# An antibody Fv at a proline loop of a biotin carrier protein

A proline in a short loop, with a glutamine on one side and a glycine on the other, marks this site on the biotin carboxyl carrier protein subunit of acetyl-CoA carboxylase from Candidatus Verstraetearchaeota. The binder is an antibody Fv. None of these designs has been made or assayed, and every structure and binding effect is a computed prediction.

Target: MLSPITTVRSTTTATPVSTPTGVSGIPGSTTEVGGVIKAAMPGTVMSIKVKVGDVVKEGDVVLTLETMKMENPIKANKGGKIKEIKVQPGKFVNVGDPLIVIE

Starting Fv: VH: EVQLVESGGGLVKPGGSLKLSCTASGFTFSSAFMSWVRQTPEKRLEWVAFIIPDGSQIYYPDTVKGRFTISRDNAENTLYLQMSSLKSEDTAIYYCARTHRVPFDYWGLGTTLTVSS VL: DIQMTQSPSSLSASLGGRVTITCKASQDISKDLAWYQHKPGKGPRLLIHYASKLQPGIPSRFSGSGSGRDYSFSISNLEPEDVATYYCLQNYINYSFGAGTKLELK

The predicted pose of the binder on its target:
């Protein structure tokens, strides 16, 4: 099963000059599993916009992170119900840390 | 140097109200997550309020929800705790605490609230 | 609510010795655990966060470890200034403290 792409935000602005030739388009190591939203960059959780049990749509803002001195919205990667919130405001997270689980 | 100075403690009767203040210096207050944490007479530490830097989100444990209000004035570098419907269980030393990347990395010296008949 | 069970409630140890304090969480807290030192008349002082990460300026004789629900804090080469009460804190879901451990010298 293809994993949905989980991003803290879209970072696909430009491709490298050397795009691998012949590679299948299977999404790489963004490591989305079962609607788990993960941090794409180190940052501090500024606010949580949802509660466990809320129903969200893909693209709904679920939390904000401060990265590189800017507050960035983190969006739901699929529609569904918020199963678990693994972070709270004030928490520092690293790349790959799970933030929110949507089921 | 980071400094947090609490004030406004005192003696209050049950059902009364009191407002605590905490003046901050030595860091950018408007970028900090701030909390109130209290130490009971039994020497237990208990978190009682948390506010994000811009003041737009606020969190309390159930023990004080509806009775305590945390607020901040970023122009005056001051954190507040408005307490109402005070109970004897609210007797404690109240600390102002900062979170910046790590939890409660700096604390003040505390101000004492006594709730007694 | 996450309960933190801290042991022991008090300790007596000799200068130069080593002590260990434990905290057990009521659920997995994913290393969101900090250790504080508290002396009378002062605010608590953060020693360790994220189970094992020493704060700047804290001597390396303080250490922490653990994962899941089970966490330990140790002081080696005890010095007189280590007389204090020590608390663990979980910051996984809100904030809860252990009951504290009072350290005294023999």
């Amino acid at each position: 099963m293809l994993s949905p792409i989980t991003t803290v935000r879209s970072t696909t602005t430009a491709t490298p000059v050397s795009t691998p030739t012949g590679v299948s388009g299977i999404p790489g190591s963004t490591t989305e599993v079962g609607g788990v939203i993960k941090a794409a960059m180190p940052g501090t959780v500024m606010s949580i916009k949802v509660k466990v049990g809320d129903v969200v749509k893909e693209g709904d803002v679920v939390l904000t992170l401060e990265t590189m001195k800017m507050e960035n919205p983190i969006k739901a990667n699929k529609g569904g119900k918020i199963k678990e919130i693994k972070v709270q405001p004030g928490k520092f997270v690293n790349v790959g840390d799970p933030l929110i689980v949507i089921e | 140097e980071v400094q947090l100075v609490e004030s406004g403690g005192g003696l209050v009767k049950p059902g009364g109200s009191l407002k605590l203040s905490c003046t901050a210096s030595g860091f950018t207050f408007s970028s900090a997550f701030m909390s109130w944490v209290r130490q009971t007479p039994e020497k237990r530490l208990e978190w009682v309020a948390f506010i994000i830097p811009d003041g737009s989100q606020i969190y309390y444990p159930d023990t004080v929800k509806g009775r305590f209000t945390i607020s901040r004035d970023n122009a005056e570098n001051t954190l507040y705790l408005q307490m109402s419907s005070l109970k004897s269980e609210d007797t404690a030393i109240y600390y102002c605490a900062r979170t910046h990347r790590v939890p409660f990395d700096y604390w003040g010296l505390g101000t004492t609230l006594t709730v007694s008949s | 609510d996450i309960q933190m069970t801290q042991s022991p409630s008090s300790l007596s140890a000799s200068l130069g010795g080593r002590v260990t304090i434990t905290c057990k969480a009521s659920q997995d807290i994913s290393k969101d655990l900090a250790w504080y030192q508290h002396k009378p008349g002062k605010g608590p002082r953060l020693l360790i966060h994220y189970a094992s990460k020493l704060q700047p300026g804290i001597p390396s004789r303080f250490s922490g470890s653990g994962s899941g629900r089970d966490y330990s804090f140790s002081i080696s080469n005890l010095e007189p200034e280590d007389v204090a009460t020590y608390y663990c804190l979980q910051n996984y879901i809100n904030y809860s403290f252990g009951a504290g451990t009072k350290l005294e010298l023999k």

Numbering runs sequentially along each chain. H: and L: mark heavy- and light-chain residues, and target residues have no prefix. Each mutant is built on, and compared with, the best design so far, called the working design.

## CDR-H2 and the M46 strand

The first mutant is H:P53R+L:I93V+L:Y95Q. H:P53 rests against M46, while in CDR-L3, L:I93 grazes Q88 and L:Y95 grazes Q88 and P89. Introduced into the starting design, these edits produce a predicted loss in binding and are dropped. No reliable pose emerges. A long, charged arginine may suit the methionine less well than a compact proline, but any of the edits could be responsible.

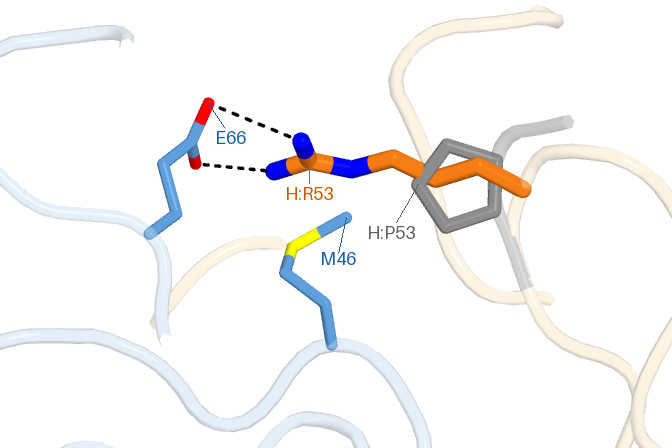
H:P53R near M46 and E66, with the old side chain gray, the new one orange and target residues blue. In every panel, a dashed line is a polar contact in that particular model; the text counts only contacts that most of the models share.

In H:Q57E+H:I58T+L:L33V, only H:Q57 starts in steady contact, lying against S47 and hydrogen-bonding to the I48 backbone. The mutant's predicted affinity increases, and it becomes the working design. H:E57 stays against S47 and trades the backbone bond for a salt bridge with K49. The pose shifts, and L:Y92 gains a hydrogen bond to E84. The charge pair is a plausible cause, although the other edits could act indirectly.

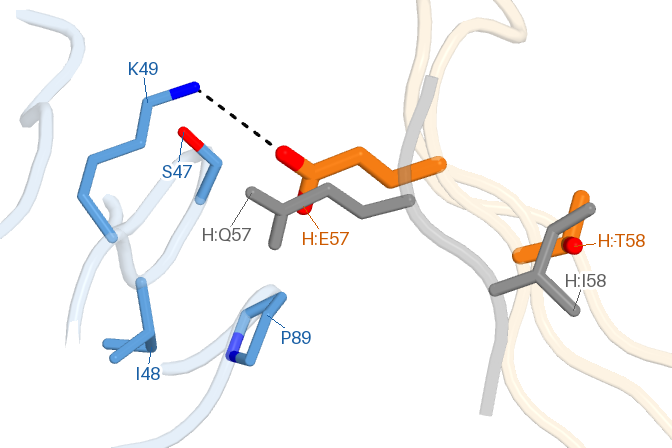
H:Q57E and H:I58T with S47, I48, K49 and P89.

H:I52L alters a residue that brushes M46 and P89. This mutant is expected to gain affinity, and the edit is kept. The leucine also brushes S47, and in the adjusted pose H:E57 hydrogen-bonds to that serine. Moving the side-chain branch outward may let the loop settle better against the strand.

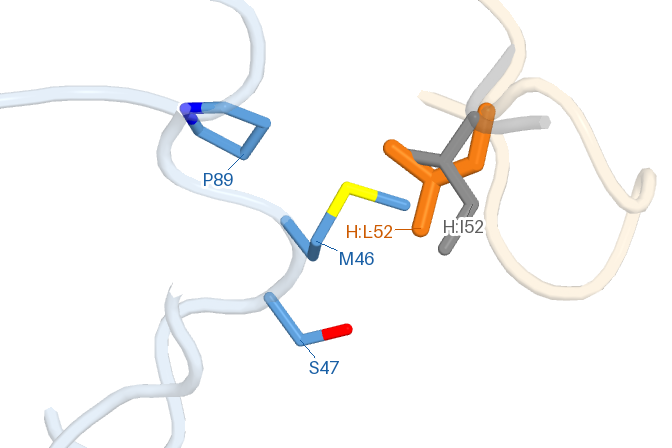
H:I52L with M46, S47 and P89.

## The light chain along E84 to K91

H:L52P+L:D32I+L:Y92R replaces that leucine together with L:D32, which forms a salt bridge with K91, and L:Y92, which bonds to E84 and leans on K86. The model suggests that these edits leave affinity far lower than before, and they are discarded. The complex has no dependable pose. Isoleucine cannot pair with K91, arginine could repel K86, and proline may distort CDR-H2, but these effects cannot be separated.

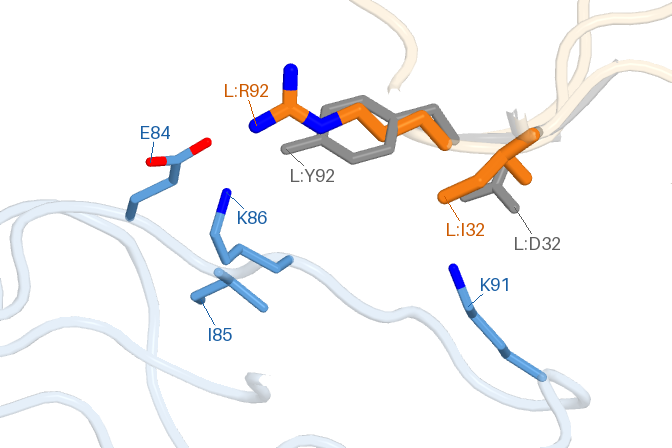
L:Y92R and L:D32I with E84, I85, K86 and K91, the mutant laid onto the earlier design's pose.

L:N94L changes a residue whose backbone hydrogen-bonds to Q88. It produces no net change in predicted binding and is not adopted. The bond survives, as suits an interaction made by the main chain. A shift in pose settles H:F33 against P89 without evident benefit.

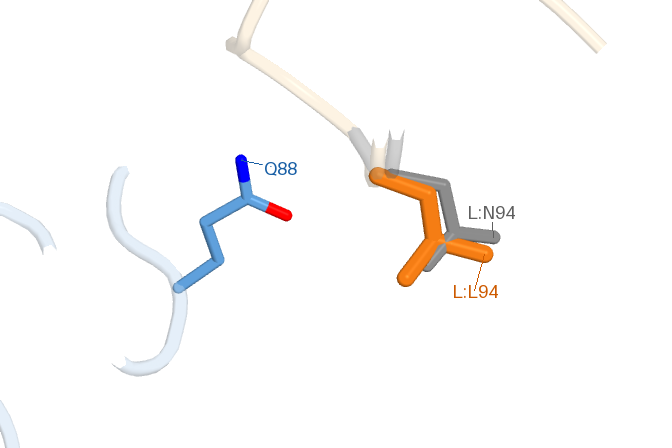
L:N94L beside Q88.

L:S30D places an acid in CDR-L1, where the serine has no steady target contact. Predicted affinity increases, and the edit joins the working design. The pose moves and the aspartate just reaches K86. With so light a contact, attraction between opposite charges is a likelier reason than packing.

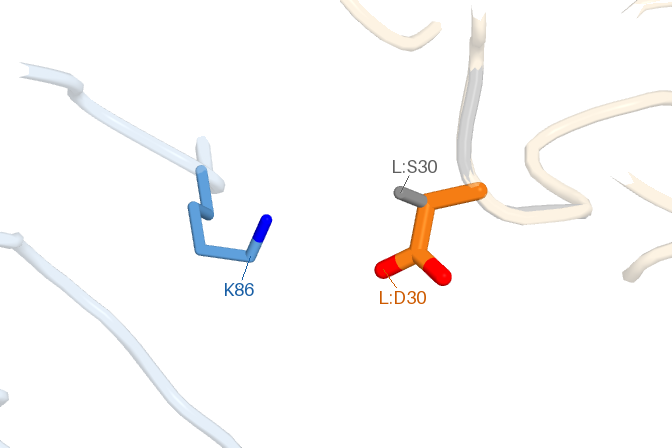
L:S30D near K86, the old binder laid onto the new pose.

## Around P89 and F92

H:F50Y+H:E57L+L:Y92W touches both chains. H:F50 lies against P89, H:E57 engages S47 and K49, and L:Y92 meets E84 and K86. The mutant is expected to lose much of its affinity and is set aside. It cannot be placed with confidence. Leucine can make neither of the glutamate's polar bonds, and the larger rings may crowd their neighbors, so several explanations are open.

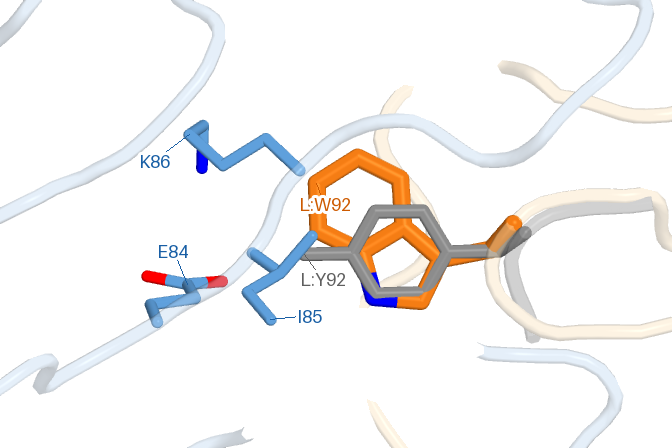
L:Y92W with E84, I85 and K86, the mutant laid onto the earlier design's pose.

H:R101I replaces the CDR-H3 arginine that lies against F92. The model puts affinity far lower than before, so the arginine stays. Again no trustworthy pose results. Arginine can lay both its long chain and its flat, charged tip on an aromatic ring, which a short, branched isoleucine probably cannot match.

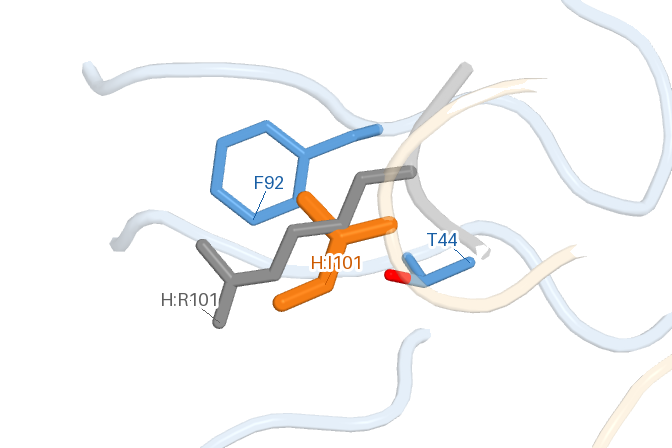
H:R101I with T44 and F92.

## The light-chain loops and Q88

In L:N91D+L:I93N+L:N94L, both original asparagines bond to Q88 through their backbones, and L:I93 grazes T7 and Q88. Together the edits produce a predicted gain in binding and are carried forward. The backbone bonds persist, and L:N93 grazes V8 and Q88. In the shifted pose H:F33 settles against P89, while H:L52 eases off M46 and L:Y92 off K86. Since L:N94L alone was neutral, the gain presumably needs at least one of the other edits, perhaps through added negative charge near the target's lysines.

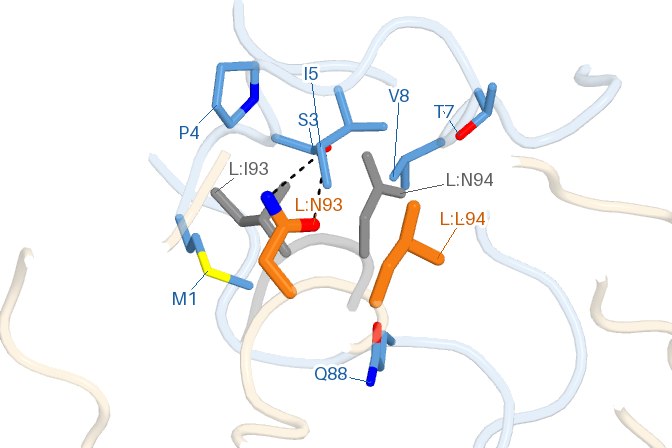
L:N94L and L:I93N with Q88 and N-terminal target residues including T7 and V8.

L:D28N removes a charge from a CDR-L1 residue with no steady target contact. Predicted affinity is maintained, and the working design is unchanged. The pose shifts, but the asparagine finds no partner either, suggesting that this charge lies too far out to matter.

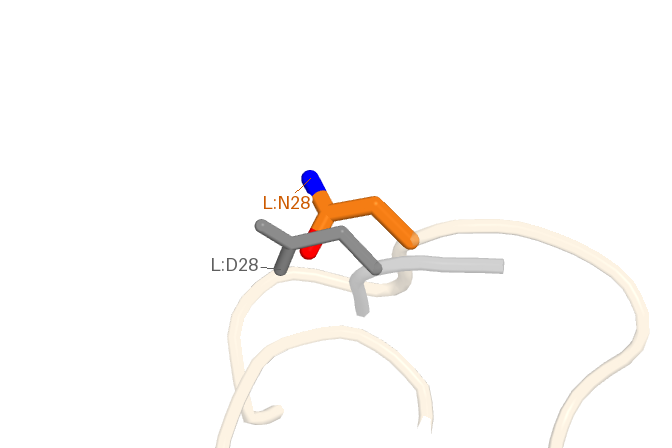
L:D28N, with no target residue close enough to be drawn.

## The rings that face P89

H:F50Y+H:Y59D+H:R101I alters H:F50 on P89, H:Y59 across R9, S10 and P89, and H:R101 on F92. The mutant is expected to lose a great deal of affinity and is dropped. In the new pose H:Y50 still meets P89, but H:D59 has no steady contact. Losing the tyrosine's broad face probably hurts, though H:R101I is already costly alone. Here H:I101 does reach F92, so merely touching that ring may not be enough.

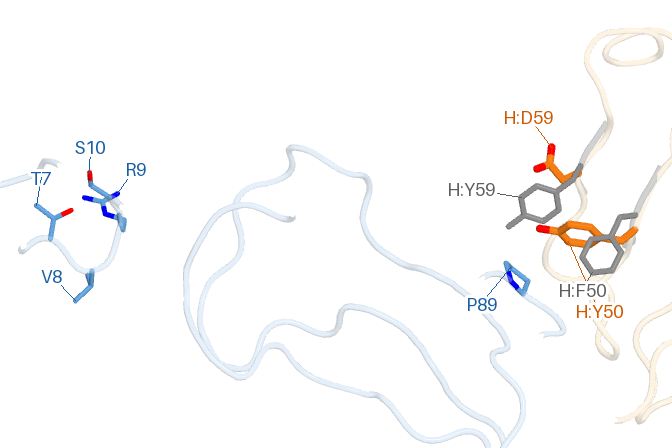
H:Y59D and H:F50Y with T7, V8, R9, S10 and P89.

H:F50I+L:L94I+L:Y95R removes the H:F50 ring from P89, changes the residue whose backbone holds Q88 at L:94, and replaces L:Y95, which grazes both. The model leaves affinity far lower than before, and the edits are rejected. H:I50 only skims P89, while L:I94 keeps the backbone bond. L:R95 lies against Q88 and bonds to the P89 backbone, and the shift brings H:L52 onto M46 and gives H:Y59 a bond to the I48 backbone. These additions apparently cannot replace the rings, whose flat faces suit proline.

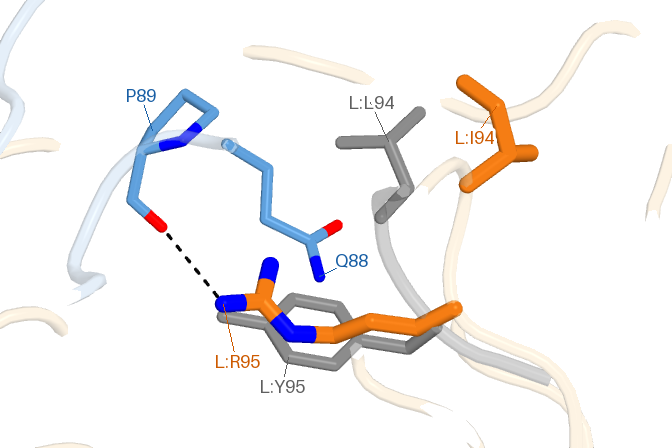
L:L94I and L:Y95R with Q88 and P89, the old binder laid onto the new pose.

## CDR-L3 side chains

L:N93K lengthens a residue that brushes V8 and Q88. It produces no net change in predicted binding and is not retained. After a shift in pose the lysine brushes only Q88, so this position seems to have room for a flexible polar side chain.

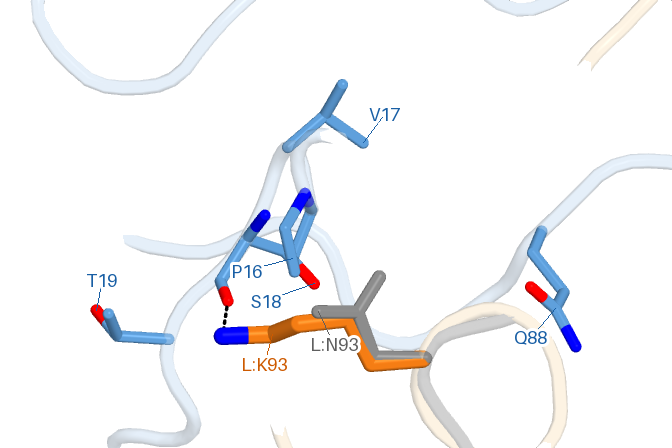
L:N93K with Q88 and P16 to T19, the old binder laid onto the new pose.

L:Y95T shrinks the tyrosine that lightly touches Q88 and P89. Predicted affinity decreases sharply, and the tyrosine is kept. Threonine makes no steady contact, and H:F33 slips off P89 as the pose changes. The tyrosine may therefore brace the surroundings of the proline, a role its slight contacts understate. The earlier mutants carrying glutamine or arginine here are consistent with this.

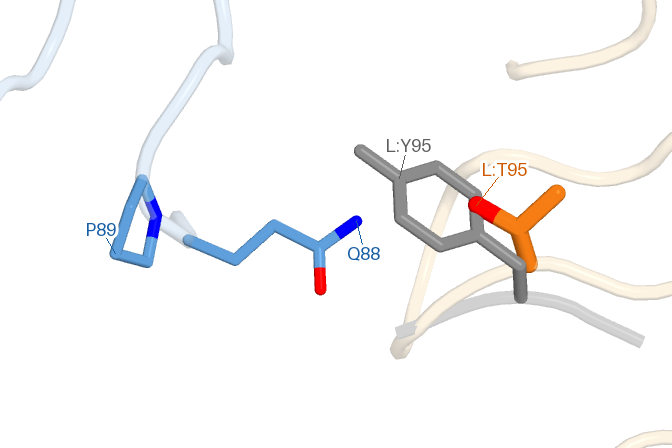
L:Y95T with Q88 and P89.

## The flanks at S47 and E84

H:E57H+L:Y92F+L:N93Y changes H:E57, which bonds to S47, along with L:Y92, lightly touching E84 and Q88, and L:N93, lightly touching V8 and Q88. This mutant is expected to lose affinity and is left behind. The pose shifts, the histidine has no steady contact, and both new light-chain rings merely graze Q88. Losing the polar contacts on either flank could explain the decline.

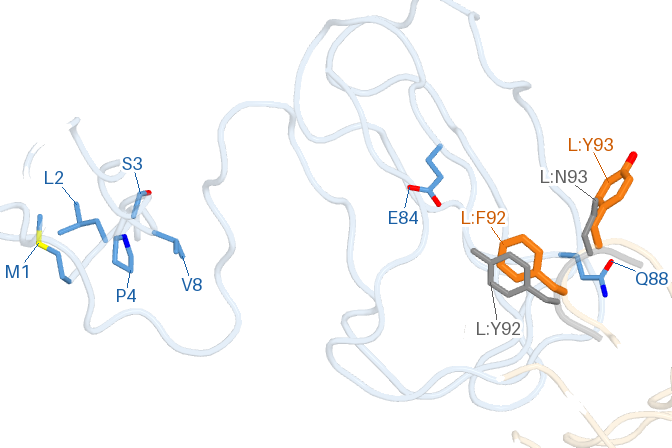
L:Y92F and L:N93Y with E84, Q88 and N-terminal target residues including V8.

H:L52K puts a charge where leucine skims M46, S47 and P89. The model leaves affinity where it was, and leucine is retained. Lysine lies along M46, hydrogen-bonds to S47 and forms a salt bridge with E71, while H:F33 loses contact with T44. That loss, and the cost of stripping water from a charge, may cancel the new bonds.

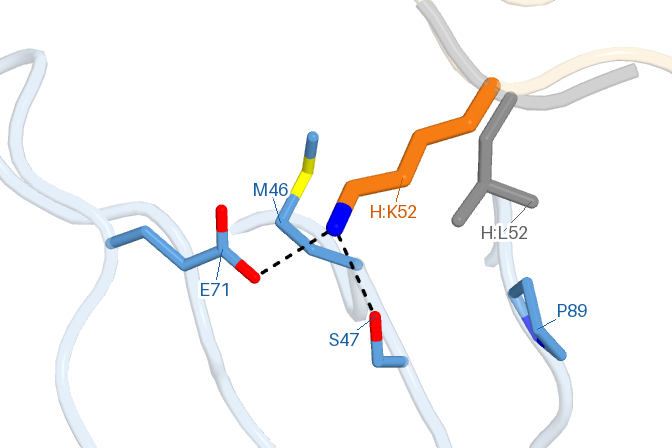
H:L52K with M46, S47, E71 and P89.

## The whole interface

The best design overall carries H:I52L+H:Q57E+H:I58T+L:S30D+L:L33V+L:N91D+L:I93N+L:N94L. It is predicted to bind far better than the start, although confidence in its modelled interface is only moderate.

Final Fv: VH: EVQLVESGGGLVKPGGSLKLSCTASGFTFSSAFMSWVRQTPEKRLEWVAFILPDGSETYYPDTVKGRFTISRDNAENTLYLQMSSLKSEDTAIYYCARTHRVPFDYWGLGTTLTVSS VL: DIQMTQSPSSLSASLGGRVTITCKASQDIDKDVAWYQHKPGKGPRLLIHYASKLQPGIPSRFSGSGSGRDYSFSISNLEPEDVATYYCLQDYNLYSFGAGTKLELK

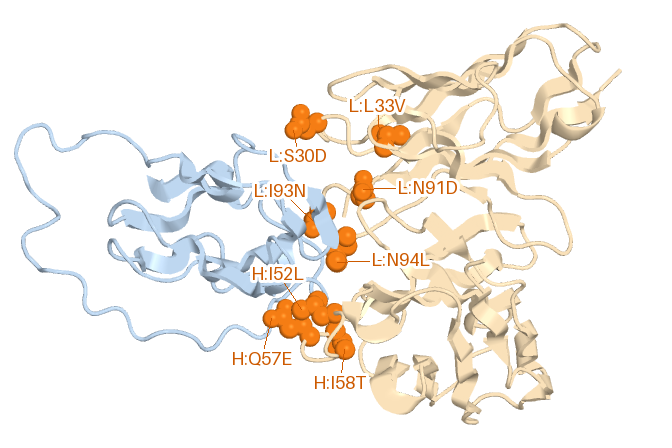
The final complex, with the target pale blue, the binder pale orange and side chains that differ from the start as orange spheres.

The predictions favor aromatic rings around P89: H:F33, which also covers T44, M46 and G90, together with H:F50, H:Y59 and the supporting L:Y95. They favor arginine at H:101 against F92, and retain the compact H:P53 on M46. At the edges they favor acids, with H:E57 bonding to S47, L:D30 near K86 and L:D32 paired with K91. Q88 is held by the backbone at L:91 and L:94, which leaves some freedom in the side chains. H:52 does better with leucine than isoleucine and accepts lysine.

The clearest edits to avoid are H:R101I and L:Y95T, each predicted to be very costly alone. Removing the H:50 or H:59 ring, or the acid at H:57 or L:32, also looks unfavorable, though that evidence comes only from combined edits.